Biochemist: This site on a bacterial VOC domain-containing protein is mostly strands, with greasy side chains lying among polar and charged ones. How does a nanobody cover the former while satisfying the latter?

The target sequence is: MKLNHIHVGVCDLTAALEWLDRVWKLKPQFHNERMATISFGSFILILDAAEVDSPATIGFESDDCDRDFKAVLERGAVALESPGNKAWGARAAYIQGPGKLKFEIEGPLG

The starting nanobody is: DVQLVESGGGLVQPGGSLRLSCAASESIAGAFLMAWYRQGPGEQRELVAVIIRTGDSGYADSVKGRFTISRDNAKNMVYLLMSNLRPEDTAVYYCNRNNNGPWGQGTQVTVSS

Here is the predicted structure of the unmutated complex.
């Protein structure tokens, strides 16, 4: 698995993008009303429009979501959501990290 | 790591069209973001177009309305359709996955003045 992205849900996407531009001079590579992507060093920050702000989720790219999910559970991870095919065309699973951190394992459809 | 091979460049007159192709060695269906970048002589590499997993796309202001990015997940291909080409579009064009990993050799586009 490879660190690929960080997801953050924000209730005001326009304000979040304006803040990032003002404070860090960061501009999105892509944005619409529902989401934005920002290059942040060697990974992508993804902002999703949401009803409420959410904690950050650290996303790992996997070539086999189910295999990697099983492996992290065997190492003691606590599942938040088992692997499932998502509407955006990927297979994803979620695990609880330390503190409020969440982790996503995301790969090709099953 | 995914290997990316760009092709389809060439010499074209201003106002002309080209279609660039990017062949991936592994499935791109899981790739969150695929992109085209370009680097002109003595310039830094700049983002030209992006396409995300949902099929939504974005473009640099300098190419909006003239370039179209698309992806064919079944063939592991990404395309850049370039129309109404201008001399300032002359560059080596590169595709990239998730803005990460090694860059390929690129494909040269030359728009004659």
């Amino acid at each position: 698995m490879k660190l690929n992205h960080i997801h953050v849900g924000v209730c005001d996407l326009t304000a979040a993008l304006e803040w990032l531009d003002r404070v860090w001079k960061l501009k999105p590579q892509f944005h619409n009303e529902r989401m934005a992507t920002i290059s942040f060093g060697s990974f992508i920050l993804i902002l999703d429009a949401a009803e409420v702000d959410s904690p950050a989720t650290i996303g790992f790219e996997s070539d086999d979501c189910d295999r990697d999910f099983k492996a992290v559970l065997e190492r003691g991870a606590v599942a938040l959501e088992s692997p499932g095919n998502k509407a955006w065309g990927a297979r994803a699973a979620y695990i609880q990290g330390p503190g409020k951190l969440k982790f996503e394992i995301e790969g090709p459809l099953g | 790591d995914v290997q990316l091979v760009e092709s389809g460049g060439g010499l074209v007159q201003p106002g002309g069209s080209l279609r660039l192709s990017c062949a991936a060695s592994e499935s791109i269906a899981g790739a969150f973001l695929m992109a085209w970048y370009r680097q002109g002589p003595g310039e830094q590499r700049e983002l030209v177009a992006v396409i995300i997993r949902t099929g939504d796309s974005g473009y640099a202001d300098s190419v909006k309305g003239r370039f179209t990015i698309s992806r064919d997940n079944a063939k592991n291909m990404v395309y850049l359709l370039m129309s109404n080409l201008r001399p300032e579009d002359t560059a080596v064009y590169y595709c990239n996955r998730n803005n990460n990993g090694p860059w390929g050799q690129g494909t040269q586009v030359t728009v004659s003045s």

Structural biologist: All structures and binding effects here are model predictions, so experiments might show something different. Numbering is sequential along each chain, not an antibody scheme. Each variant is built on the best design so far, the template.

Biochemist: What does swapping the binder's Gly58 to Ser do in CDR2?

Structural biologist: The starting design has no reliable placement on the target, so Gly58 has no assignable partners. The swap is predicted to be neutral. The placement stays uncertain, and the template keeps glycine.

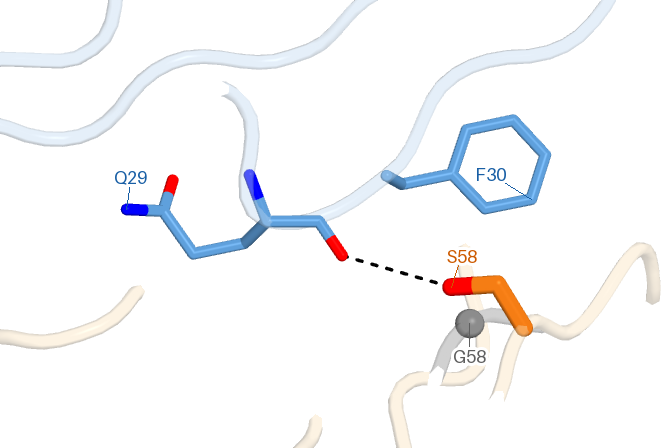
Gly58 to Ser near target Gln29 and Phe30, with the old side chain gray, the new one orange and target residues blue. Dashes in these pictures mark polar contacts in a single prediction; only those that persist from model to model count as bonds in the text.

Biochemist: And Ala29 to Ser, in CDR1?

Structural biologist: Alanine's partners are equally unknown. The calculation shows essentially no change. An added hydroxyl does not settle the binder, so alanine stays.

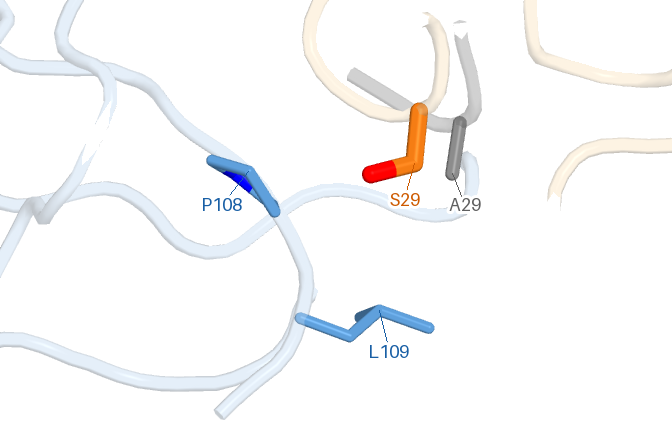
Ala29 to Ser, with target Pro108 and Leu109.

Biochemist: What about Ala29 to Thr together with Arg53 to Tyr in CDR2?

Structural biologist: Neither original residue has defined contacts. The predicted effect is neutral, the docking remains unresolved, and neither swap is kept.

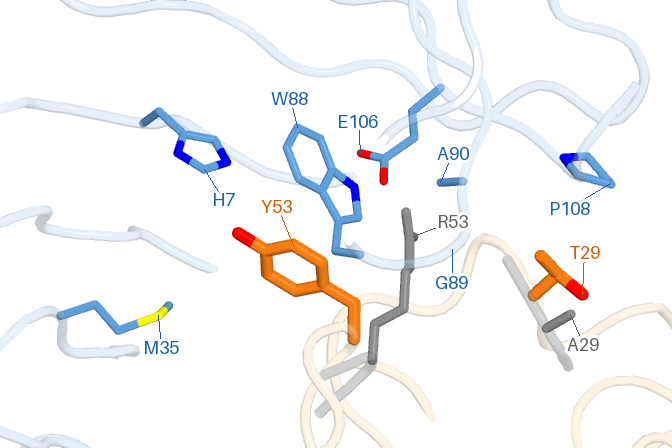
Ala29 to Thr and Arg53 to Tyr, with target Met35, Trp88, Glu106 and Pro108.

Biochemist: Suppose CDR2 changes at Asp56 to Tyr.

Structural biologist: The aspartate cannot be located against the target either. This variant is disfavored by the calculation and dropped. With neither complex dependable, no contacts explain why.

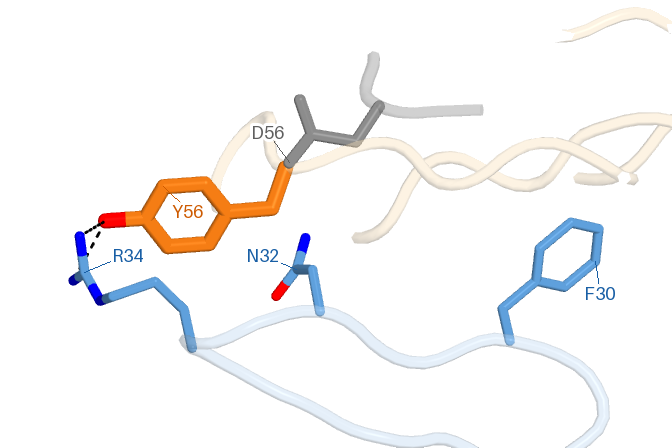
Asp56 to Tyr, with target Phe30, Asn32 and Arg34.

Biochemist: How does Val50 to Leu fare, also in CDR2?

Structural biologist: Valine has no established partners, and the swap is predicted to be neutral. The binder still lacks a clear seat, so the starting design remains the template.

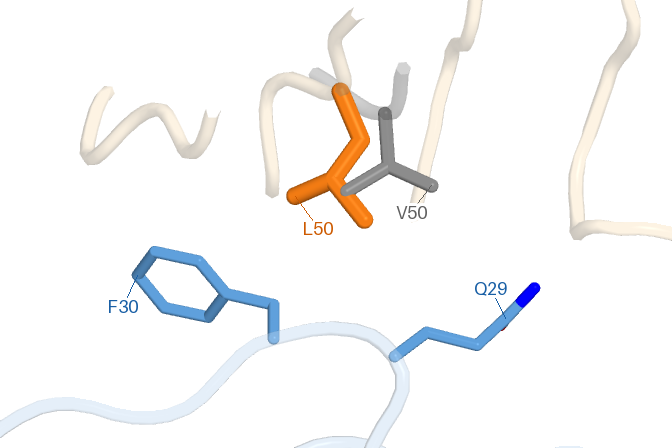
Val50 to Leu, with target Gln29 and Phe30.

Biochemist: What happens with Gly30 to His in CDR1 plus Asp56 to Glu?

Structural biologist: Both begin without assignable contacts. The predicted effect is positive, and this becomes the template, now with a defined interface. His30 hydrogen-bonds to target Glu61 and rests against Ala90, Gly107 and Pro108. Glu56 lies on target Phe30, hydrogen-bonds to Asn32 and forms a salt bridge with Arg34. The ring and the longer acid plausibly anchor two separate patches, though their contributions cannot be separated.

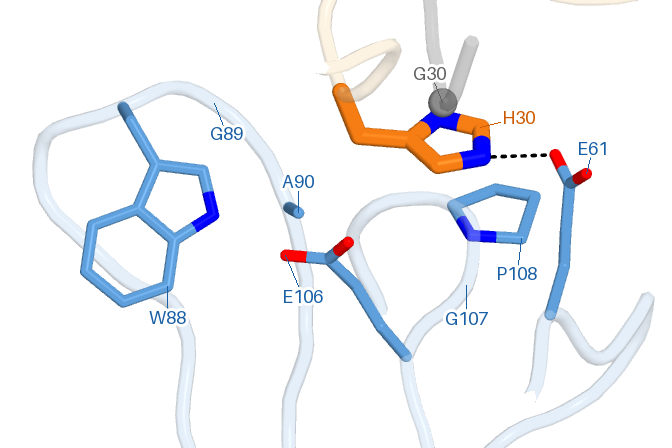
Gly30 to His, with target Glu61, Ala90, Gly107 and Pro108.

Biochemist: Take Phe32 to His in CDR1, Ser57 to Asn in CDR2, and Asn98 to Lys and Asn99 to Ser in CDR3.

Structural biologist: Phe32 contacts target His5, Ile46 and Glu106, while Ser57 grazes target Phe30. Asn98 meets target Asn4, and Asn99 touches target Ile44 and hydrogen-bonds to Ser39 and the Gly41 backbone. The combination is predicted to be deleterious and is discarded. The binder no longer docks convincingly. Losing phenylalanine's nonpolar surface or Asn99's bonds could be responsible, but no swap is isolated.

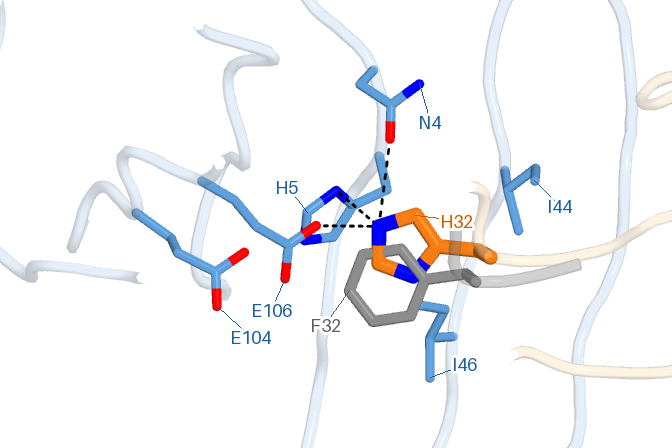
Phe32 to His, with target His5, Ile44, Ile46 and Glu106.

Biochemist: What of Asn100 to Gln in CDR3?

Structural biologist: Asn100 only brushes target Leu3, Asn4 and Ser42. The calculation favors glutamine, which joins the template. It hydrogen-bonds to the backbone of target Ser42, probably because an extra methylene brings the amide within reach. Other contacts shift too: binder Phe32 gains target Ile44, while binder Asn99 loses it.

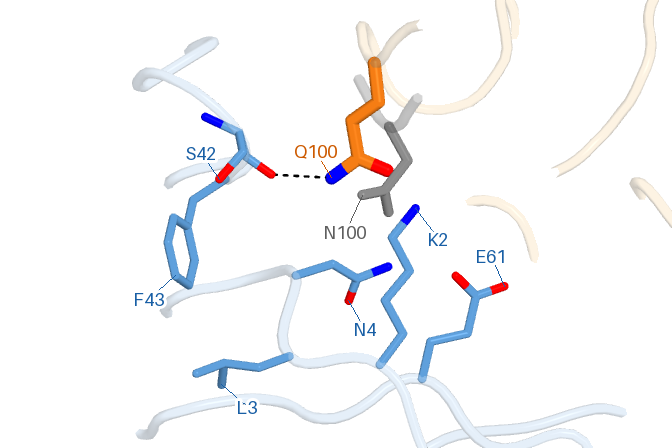
Asn100 to Gln, with target Lys2, Leu3, Asn4 and Ser42.

Biochemist: Now combine Ala29 to Ser, Ala31 to Ser, Gly58 to Ser and Asn99 to Leu.

Structural biologist: The two CDR1 alanines have no lasting contacts, and Gly58 skims target Phe30. Asn99 now hydrogen-bonds to target Gln29 and touches Ser39. The set is predicted to be beneficial, and all four carry forward.

Ser29 bonds to the backbone of target Gly89, Ser58 leans on target Phe30, and Leu99 lies against target Gln29 and Ser39. Ser31 finds no steady partner. The serines at 29 and 58, each neutral in the starting design, may help once the binder is seated, but leucine could equally account for the gain.

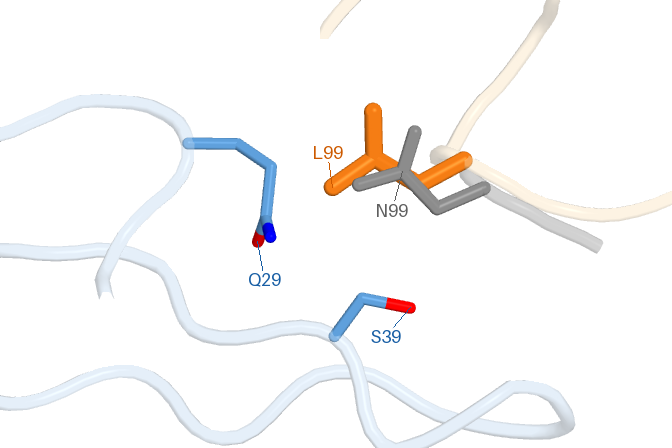
Asn99 to Leu, with target Gln29 and Ser39.

Biochemist: What does Leu33 to Ile do in CDR1?

Structural biologist: Leu33 sits against target Thr37. The predicted effect is positive, so isoleucine enters the template. It touches the same threonine, but CDR3 adjusts. Asn98 hydrogen-bonds to target Asn4, Leu99's backbone bonds to target Ser39, and Gln100 trades the backbone of target Ser42 for that of Asn4. Branching closer to the main chain may therefore act indirectly, by changing how the loops sit.

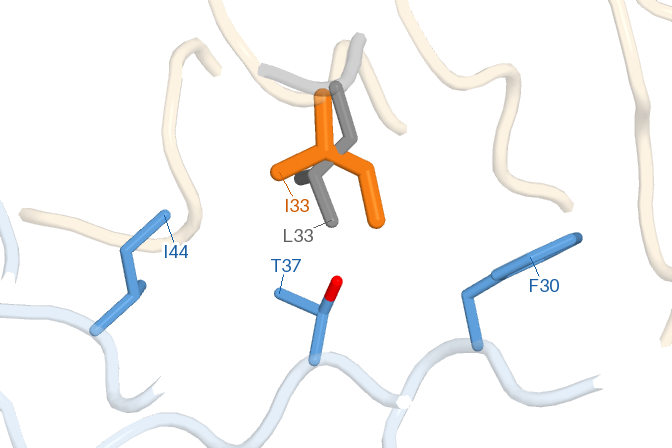
Leu33 to Ile, with target Phe30, Thr37 and Ile44.

Biochemist: And the binder's Leu99 to Gln?

Structural biologist: Leucine contacts target Gln29, Ser39 and Ile44, with that backbone bond to Ser39. The swap is strongly disfavored by the calculation, and leucine stays. Glutamine keeps everything except Ile44. However, binder Phe32 also loses that isoleucine, and binder Asn98 and Gln100 lose their bonds to target Asn4. A polar amide here seems to disturb the surrounding fit.

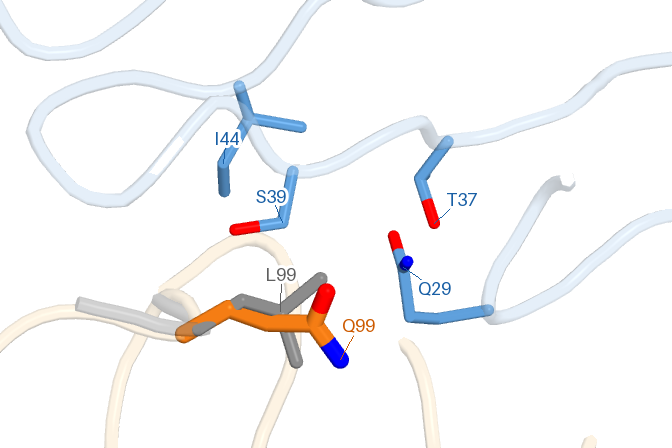
Leu99 to Gln, with target Gln29, Thr37, Ser39 and Ile44.

Biochemist: What about Arg97 to Ala in CDR3?

Structural biologist: Arg97 forms a salt bridge with target Glu61. The predicted effect is strongly negative, leaving the template unchanged. Alanine makes no stable contact, and the bonds to target Asn4 disappear. New interactions, including a salt bridge from binder Asp1 to target Lys2, apparently cannot replace the lost charge pair.

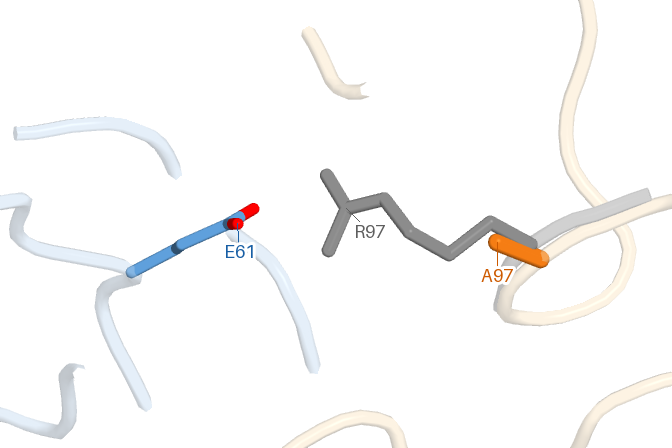
Arg97 to Ala, with target Glu61.

Biochemist: How do Phe32 to Val and Asn98 to Asp fare together?

Structural biologist: Phe32 covers target Ile44 and Ile46, and Asn98 hydrogen-bonds to target Asn4. The pair is favored by the calculation and becomes the template. Valine reaches both isoleucines, suggesting that an aromatic ring is unnecessary. Asp98 keeps the bond and adds contact with target Ile44.

Yet Asp98 also sits near the like-charged target Glu61, Leu99 loses target Ile44 and its bond to Ser39, and Gln100 loses its bond to the target's Asn4 backbone. The contacts do not clearly explain the gain, and neither swap can claim it alone.

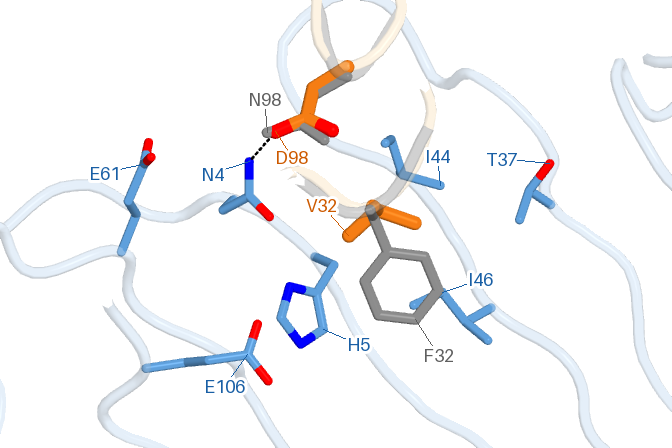
Phe32 to Val and Asn98 to Asp, with target Asn4, Ile44, Ile46 and Glu61.

Biochemist: Consider Ile33 to Thr with Arg53 to Phe.

Structural biologist: Ile33 now only grazes target Gln29, Phe30, Thr37 and Ile44. Arg53 lies against target Trp88 and forms a salt bridge with Glu106. This variant is predicted to be deleterious and is set aside. Phe53 touches target Trp88 and Met35 but cannot pair with the acid, and Thr33 makes only glancing contacts. The missing salt bridge is a plausible cause, although threonine may contribute.

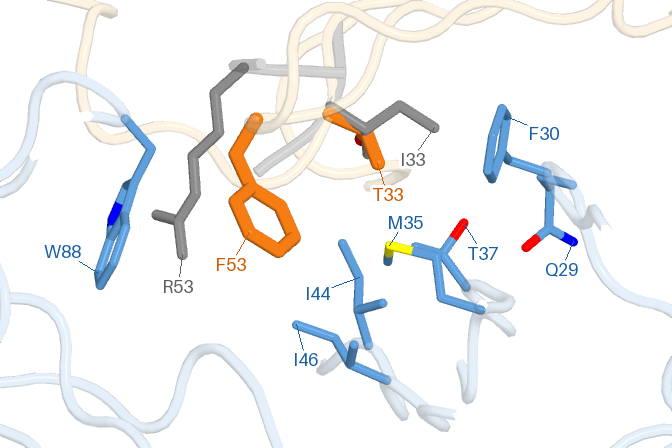
Ile33 to Thr and Arg53 to Phe, with target Met35, Thr37, Ile44 and Trp88.

Biochemist: What does Arg97 to Thr give?

Structural biologist: Arginine still pairs with target Glu61. The calculation strongly disfavors threonine, so arginine stays. Thr97 has no persistent partner, and binder Ser27 loses target Pro108. A short, neutral side chain presumably offers neither the reach nor the charge that suits the glutamate.

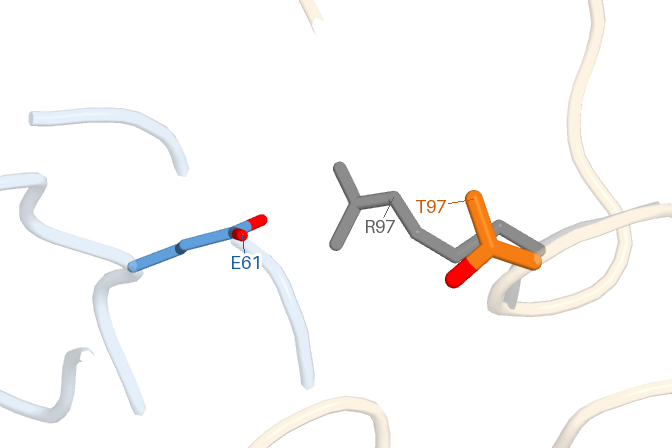
Arg97 to Thr, with target Glu61.

Biochemist: And Arg97 to Val?

Structural biologist: The starting contact is the same salt bridge. The predicted effect is negative, though less severe, and the template holds. Valine also fails to engage the target, again pointing to the lost charge pair. The other contacts survive, which may explain the smaller penalty.

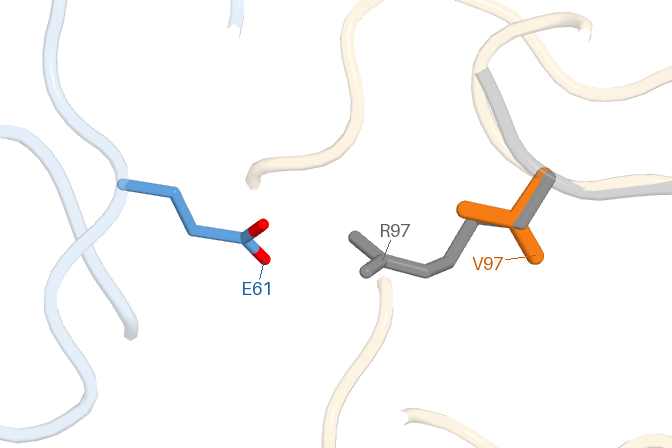
Arg97 to Val, with target Glu61.

Biochemist: How about Val50 to Ile in CDR2?

Structural biologist: Val50 rests on target Phe30. The swap is predicted to be deleterious, and valine is retained. Isoleucine keeps Phe30 and adds target Gln29, while binder Ile33 gains target Thr37. The added contacts do not explain the result.

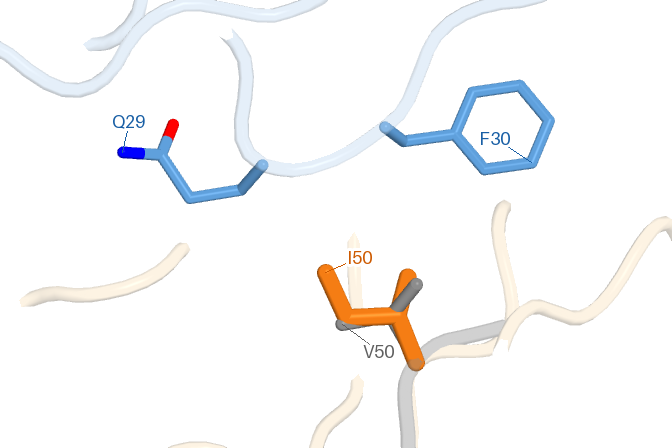
Val50 to Ile, with target Gln29 and Phe30.

Biochemist: What happens when Arg97 to Thr accompanies Asp98 to Glu?

Structural biologist: Arg97 pairs with target Glu61, and Asp98 lies near that acid while contacting target Asn4 and Ile44. The predicted effect is strongly negative, and neither swap is kept. The binder loses any reliable placement. Removing the positive charge may leave two acids repelling each other, but threonine alone is already very costly, so glutamate's share is unclear.

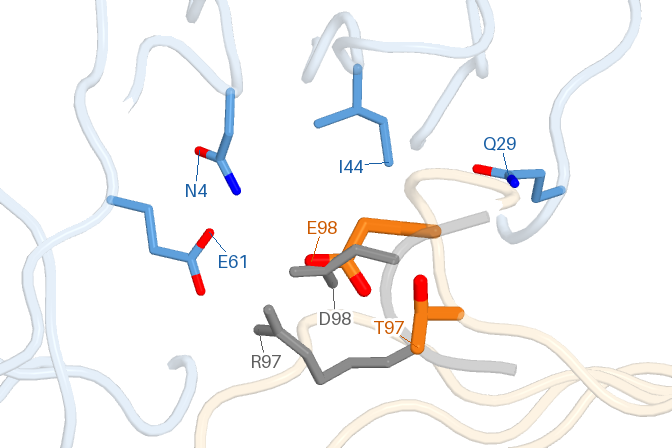
Arg97 to Thr and Asp98 to Glu, with target Asn4, Gln29, Ile44 and Glu61.

Biochemist: Which design comes out best overall?

Structural biologist: The template that gains Val32 and Asp98, which also carries Ser29, His30, Ser31, Ile33, Glu56, Ser58, Leu99 and Gln100. The calculation strongly favors it over the start and models its interface with confidence.

Its sequence is: DVQLVESGGGLVQPGGSLRLSCAASESISHSVIMAWYRQGPGEQRELVAVIIRTGESSYADSVKGRFTISRDNAKNMVYLLMSNLRPEDTAVYYCNRDLQGPWGQGTQVTVSS

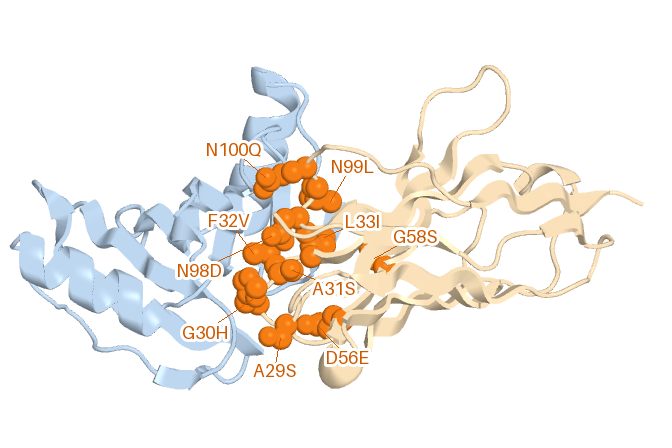
The final complex, with the target pale blue, the binder pale orange and side chains that differ from the start as orange spheres.

Biochemist: So what does this target want from a binder?

Structural biologist: The predictions favor partners for its charges. The clearest case is a long, positive side chain at binder position 97, facing target Glu61. With less direct support, they favor His30 bonding to that same acid, Arg53 pairing with target Glu106 and Glu56 pairing with target Arg34.

They also favor modest nonpolar side chains: Val32 on target Ile44 and Ile46, Val50 and Ile52 on target Phe30, Leu99 against target Gln29 and Ser39, and isoleucine over leucine at 33. Hydrogen bonds complete the modelled interface, from Ser29, Asp98 and Gln100 to the target's Gly89 backbone, Asn4 and Lys2, respectively.

Above all, the predictions argue against short, neutral residues at 97 and glutamine at 99. They also disfavor isoleucine at 50, even though it touches more of the target.